Researcher: The target is a barstar (barnase inhibitor) domain-containing protein: MKIYSADTWTVEELREQAADAGRRVLVIPAADTKRAVLQTFGEVLDFPEHYGVNLDALNDSLHDFADTVTDDGKEPLTFIWQVPAAFRSDRSFGIICEILQDAESYAGKGLSVITVCL

The starting binder is this nanobody: QVQLVESGGGMVQPGGSLRLSCAASGFTFLLHYMHWVRRAPGKGPEWVSTISSSEGTTYYADSVKGRFTISRDNAKNTLYLQMNSLKPEDTALYYCAKNKGYGRPLDFSGLYWGQGTQVTVSS

This is the structural model for those sequences.
Amino acid sequence: MKIYSADTWTVEELREQAADAGRRVLVIPAADTKRAVLQTFGEVLDFPEHYGVNLDALNDSLHDFADTVTDDGKEPLTFIWQVPAAFRSDRSFGIICEILQDAESYAGKGLSVITVCL
Amino acid sequence: QVQLVESGGGMVQPGGSLRLSCAASGFTFLLHYMHWVRRAPGKGPEWVSTISSSEGTTYYADSVKGRFTISRDNAKNTLYLQMNSLKPEDTALYYCAKNKGYGRPLDFSGLYWGQGTQVTVSS
């Protein structure tokens, strides 16, 4: 998983670079709290209604999503996760980074994850 | 490669307590559900307890609820089972287990197992 500062690369530049490489792009907007971040992932990725909005549920749902993306016959997907300073100090930030890195490795070439520190 | 090493078993009298430990390596411990499974003499495996990955949600078989406590230390890659109010029927080889895949296990064939630690409860 690649981590960028918004001072070095804007989200729009990173989106364009991935799209130019023939990849689908999803941007996960910034949110300040654990719950808001988890809700945002569920909304952007269209997780099922039984999604519990917790770290275990994110891990499970993201791996299911990675299976779907790798098997749907479409171009590989890039996530761009925007992270505000307020959330980088949250205990859950490191855990979510581990979840995303594990899902990226699990999906192989089908999924790439970019984190942009705002 | 996945390695699970149980310890802390022994012989105790009924009503006694033991604490089991499981040292885990070869995988990202904090992202996986962990389980305790036991095998009593002459019987097949019996699920005892499960703890979820990052949130630490716990699940117990009815036969051990209120007496056993599962916990984990993700910084030390270690799973625990605190066993109180032990009964003769708790006598078994206790295994630490991990799913081969993600999520909760549906059956015992989907698990990696340790070597087990013996717990014996007798007068």

Modeller: Every structure and every effect on binding here is a model's prediction, not a measurement.

Researcher: What does p.Tyr33Asn + p.Ser54Lys + p.Tyr102Phe do to the nanobody?

Modeller: Tyr33 grazes target Asp56 and Asp60, Ser54 contacts target Leu55 and Asp56, and Tyr102 hydrogen-bonds to target His63 and Asp102 while resting against Tyr106. Computed binding goes down, so the starting design remains the parent. No reliable pose emerges, and the mutations' effects cannot be separated.

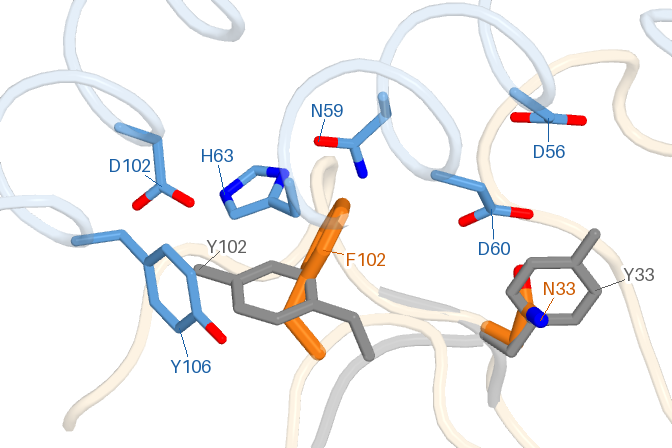
Mutations p.Tyr102Phe + p.Tyr33Asn are overlaid on the parent's pose near target Asp56, Asp60, His63 and Asp102, with old side chains gray, new ones orange and target residues blue. These views use one predicted model apiece and draw its polar contacts as dashes; the text counts only contacts that most of the models share.

Researcher: What about p.Tyr102Glu alone, replacing the ring that lies against target His63 and Tyr106?

Modeller: Computed binding drops. The variant's placement is uncertain, but it may miss the aromatic packing, and target Asp102 could repel glutamate.

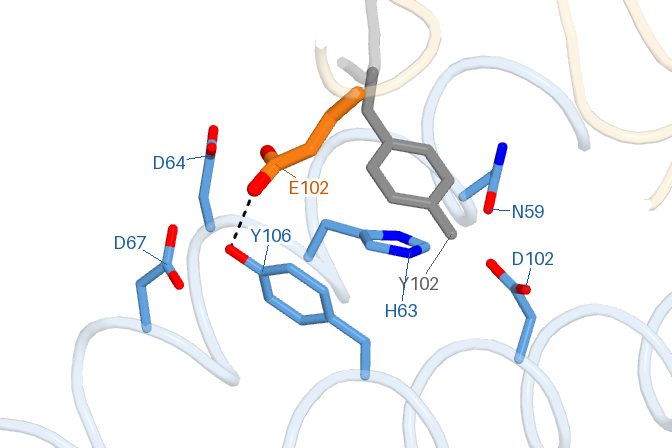
Mutation p.Tyr102Glu is shown with target His63, Asp102 and Tyr106.

Researcher: And p.Ser53Gly, in CDR2?

Modeller: Ser53 hydrogen-bonds to target Asp56 through both side chain and backbone. Computed binding goes up sharply, and this variant becomes the parent. Only the backbone bond remains, so contacts don't explain the gain. Perhaps glycine lets the loop settle more comfortably around that aspartate.

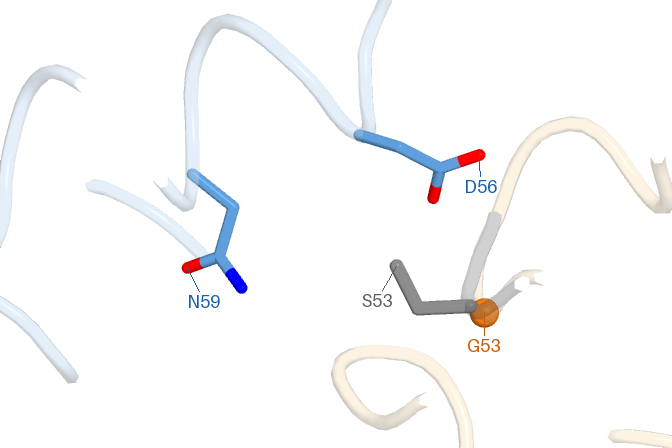
Mutation p.Ser53Gly appears beside target Asp56 and Asn59.

Researcher: What happens with p.Gly53Ile, at that same backbone contact with target Asp56?

Modeller: Computed binding falls steeply, leaving no dependable pose. A branched side chain probably crowds or strains a turn that suits glycine.

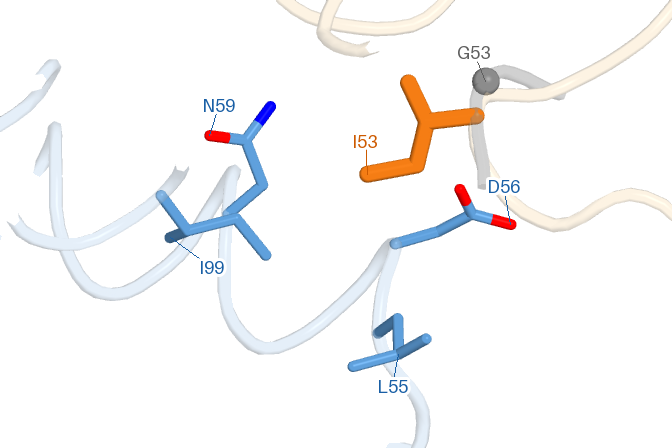
Mutation p.Gly53Ile is drawn with target Leu55, Asp56, Asn59 and Ile99.

Researcher: How does p.Leu30Glu fare in CDR1?

Modeller: Leu30 only brushes target Ile95 and Glu98. The mutation lowers computed binding. The new carboxylate sits close to target Glu98, suggesting repulsion between like charges.

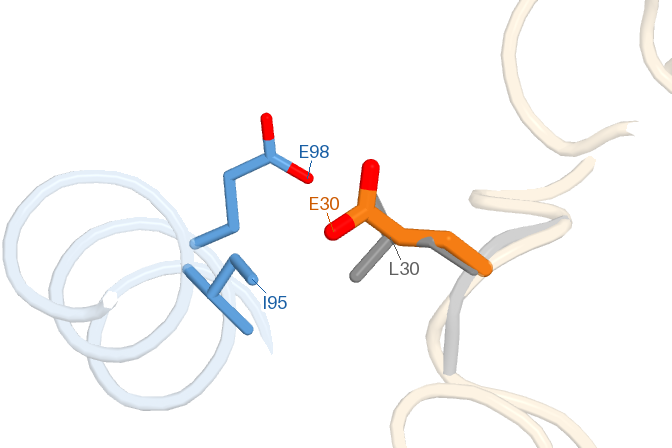
Mutation p.Leu30Glu is shown near target Ile95 and Glu98.

Researcher: And p.Ser54Ile, in CDR2?

Modeller: Ser54 rests against target Leu55, and its backbone hydrogen-bonds to target Asp56. Computed binding rises, making this the parent. Isoleucine keeps the backbone bond and packs against target Leu55, Asp56, Ile95 and Ile99. Covering that largely hydrophobic patch likely outweighs the packing lost between binder Glu55 and target Leu55.

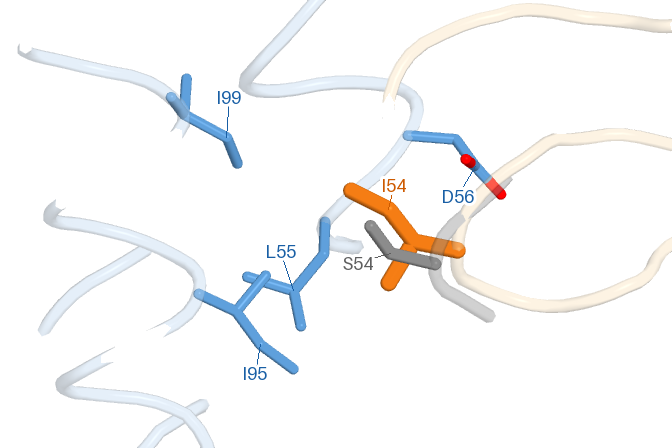
Mutation p.Ser54Ile appears with target Leu55, Asp56, Ile95 and Ile99.

Researcher: What does p.Tyr102Gln do in CDR3?

Modeller: In this parent, Tyr102 lies against target His63, Asp102 and Tyr106, hydrogen-bonding to the aspartate. Computed binding goes down. Glutamine retains only the His63 contact, and binder Leu31 stops packing against target Asn59. The smaller side chain apparently cannot cover the ring's surface.

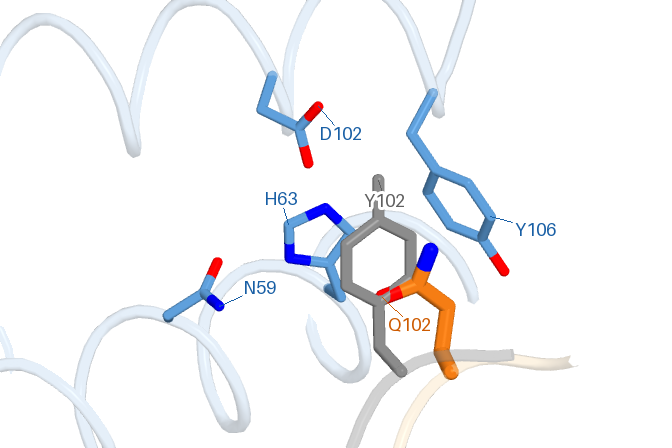
Mutation p.Tyr102Gln is drawn with target Asn59, His63, Asp102 and Tyr106.

Researcher: What about p.Phe29Ile + p.Gly101Ser + p.Gly103Ser?

Modeller: Phe29 in CDR1 and Gly101 in CDR3 have no consistent target contact, while Gly103 skims target Asp60. There is a large drop in computed binding, and the variant cannot be placed with confidence. Altered loop shapes could be responsible, but no single mutation can be blamed.

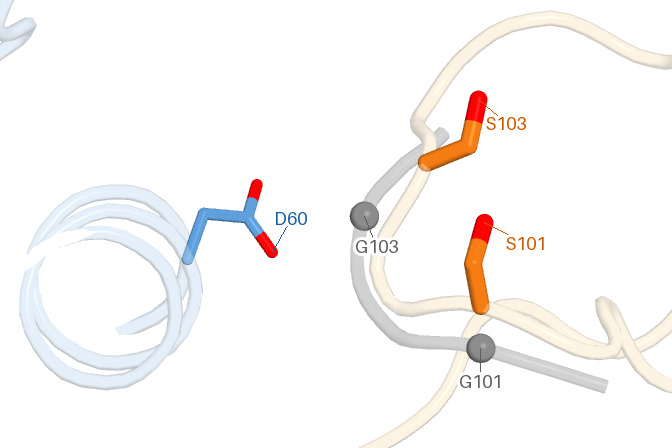
Mutations p.Gly103Ser + p.Gly101Ser are shown with target Asp60.

Researcher: And p.Ile54Ala, where isoleucine meets target Leu55, Asp56, Ile95 and Ile99?

Modeller: Computed binding declines. Alanine keeps the Leu55 contact and the backbone bond to Asp56 but reaches neither target isoleucine. Binder Glu55 regains target Leu55, and binder Gly103 gains a backbone bond to target Asp60, yet the lost hydrophobic packing seems to matter more.

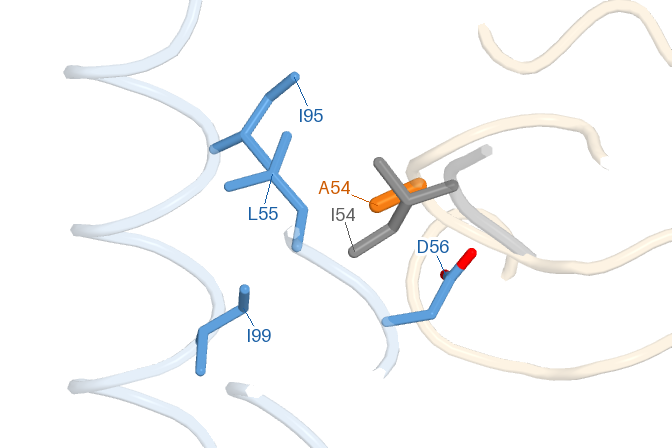
Mutation p.Ile54Ala appears with target Leu55, Asp56, Ile95 and Ile99.

Researcher: How about p.His32Arg + p.Gly101Lys + p.Tyr102Gln?

Modeller: His32 in CDR1 and Gly101 lack stable target contacts, whereas Tyr102 touches target His63, Asp102 and Tyr106. Computed binding goes up, and all three mutations enter the parent. Arg32 forms a salt bridge with target Asp102, and Lys101 with target Asp67. Gln102 meets target Asn59 and His63 and hydrogen-bonds to target Asp60, which binder Tyr33 now packs against. Since p.Tyr102Gln alone is unfavorable, the added positive charges plausibly drive the gain, though neither is isolated.

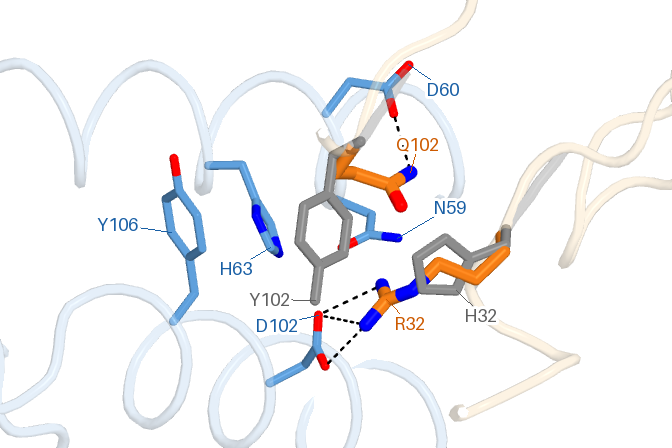
Mutations p.Tyr102Gln + p.His32Arg are drawn with target Asn59, Asp60, His63 and Asp102.

Researcher: What comes of p.Thr28Lys + p.Arg32His + p.Ser52Ile?

Modeller: Thr28 in CDR1 has no regular target partner, Arg32 pairs with target Asp102, and Ser52 in CDR2 hydrogen-bonds to target Asp56. Computed binding plunges. Lys28 gains a salt bridge to target Glu98 and a hydrogen bond to target Gln101, but His32 offers target Asp102 only a hydrogen bond. Binder positions 52 and 53 lose their bonds to target Asp56, binder Glu55 sits near that like charge, and binder Ile54 loses target Ile95 and Ile99. Disruption of CDR2 probably outweighs the additions.

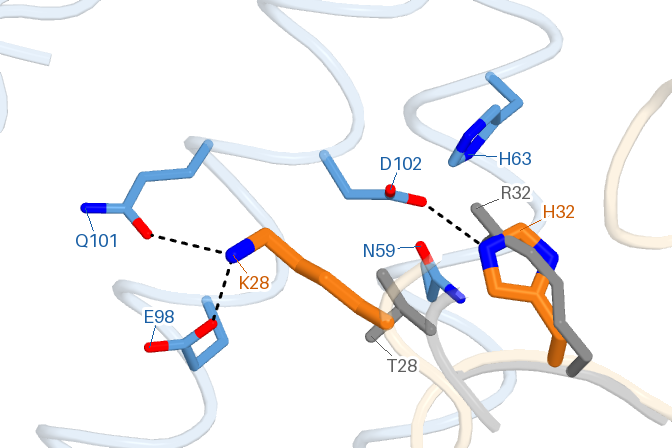
Mutations p.Thr28Lys + p.Arg32His appear with target Glu98, Gln101 and Asp102.

Researcher: And p.Leu30Tyr + p.Lys101Pro + p.Gln102Lys?

Modeller: Leu30 grazes target Glu98, Lys101 pairs with target Asp67, and Gln102 contacts target Asn59, Asp60 and His63. Computed binding goes far down. Tyr30 hydrogen-bonds to target Glu98, and Lys102 takes over the Asp67 salt bridge while Pro101 makes no lasting contact. The glutamine's contacts vanish, and binder Leu31 loses target Ile99. Those losses, or proline's rigidity, may account for the drop.

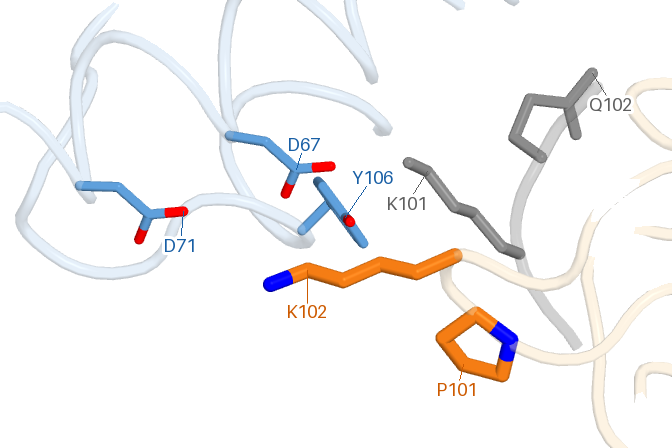
Mutations p.Gln102Lys + p.Lys101Pro are shown near target Asp67, Asp71 and Tyr106, with the parent overlaid on the new pose.

Researcher: What about p.Ile54His, where the parent packs against target Leu55, Ile95 and Ile99?

Modeller: That sends computed binding down sharply. Histidine keeps the backbone bond to target Asp56 and still touches Leu55 and Ile95, but misses Ile99. Binder Ser52 also stops packing against Asp56. A flat, polar ring likely fits this aliphatic patch poorly.

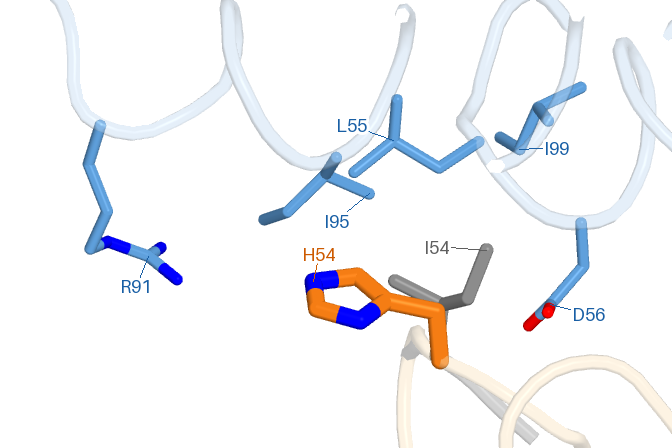
Mutation p.Ile54His is drawn with target Leu55, Asp56, Ile95 and Ile99.

Researcher: And p.Gly103Pro, in CDR3?

Modeller: Gly103 makes only glancing contact with target Asp60. Computed binding decreases. Proline rests against target Asn59 and His63, but binder Gln102 trades target Asn59 and Asp60 for a hydrogen bond to Asp67, and binder Gly53 loses its bond to target Asp56. A stiffer loop may shift the wider interface.

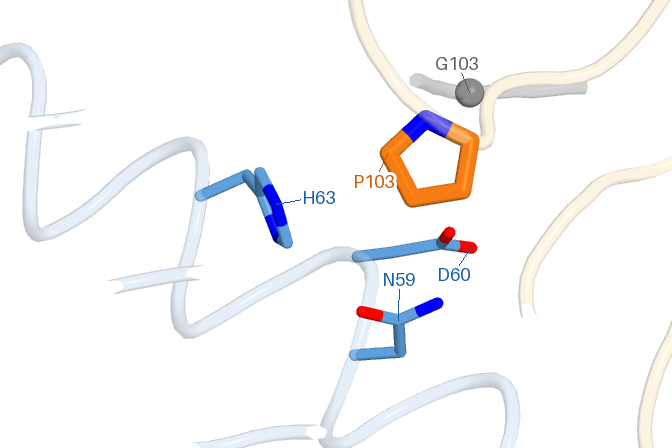
Mutation p.Gly103Pro appears near target Asn59, Asp60 and His63, with the parent overlaid on the new pose.

Researcher: What does p.Thr28Lys + p.Ser52His + p.Lys101His do?

Modeller: Thr28 has no persistent target contact, Ser52 hydrogen-bonds to target Asp56, and Lys101 pairs with target Asp67. Computed binding goes down. Lys28 again forms a salt bridge with target Glu98, but His52 merely brushes target Asp56, and His101 target Tyr106. Binder Glu55 also approaches the like charge of Asp56. The new bridge seemingly cannot repay the lost bonds.

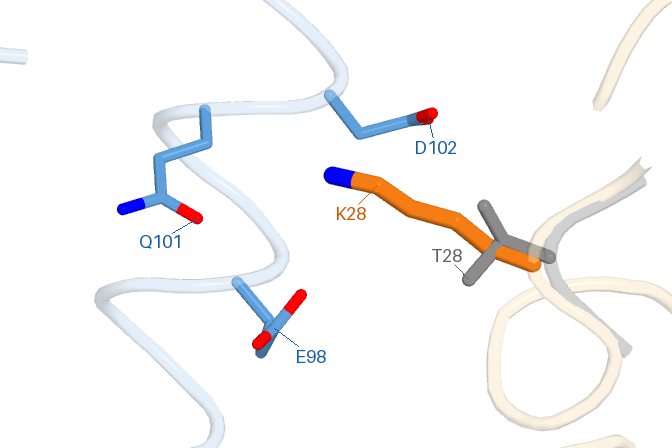
Mutation p.Thr28Lys is shown with target Glu98, Gln101 and Asp102.

Researcher: Which design is best overall?

Modeller: It carries p.His32Arg + p.Ser53Gly + p.Ser54Ile + p.Gly101Lys + p.Tyr102Gln, with a confidently predicted interface and computed binding far above the start: QVQLVESGGGMVQPGGSLRLSCAASGFTFLLRYMHWVRRAPGKGPEWVSTISGIEGTTYYADSVKGRFTISRDNAKNTLYLQMNSLKPEDTALYYCAKNKKQGRPLDFSGLYWGQGTQVTVSS

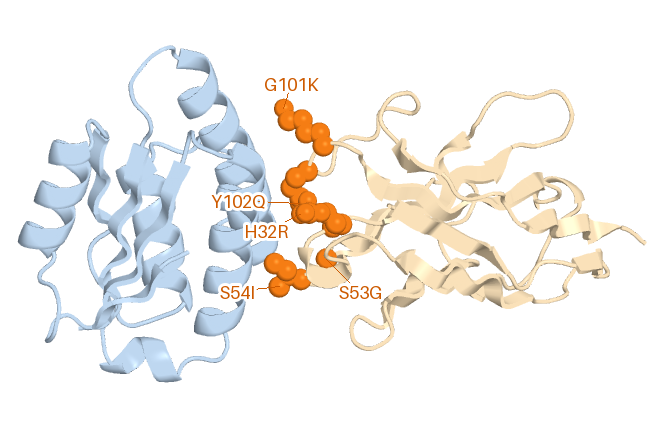
The final complex shows the target in pale blue and the binder in pale orange, with side chains that differ from the start as orange spheres.

Researcher: What does this target want from a binder?

Modeller: The predictions favor a CDR2 that holds target Asp56 through the side chain of Ser52 and the backbone of positions 53 to 55, with binder Glu55 pairing with target Lys34. The clearest preferences are glycine at 53 and isoleucine at 54, which covers target Leu55, Ile95 and Ile99. Binder Leu31 adds packing against target Ile99 and a backbone bond to target Asn59.

They also favor, as a set, positive side chains at binder 32 and 101 facing target Asp102 and Asp67, with binder Gln102 and Tyr33 hydrogen-bonding to target Asp60. Without those charges, tyrosine is preferred at 102. They disfavor bulk at binder 53, small or polar residues at 54, glutamate at 30 or 102, proline at 103, and peripheral contacts gained at the expense of the central ones.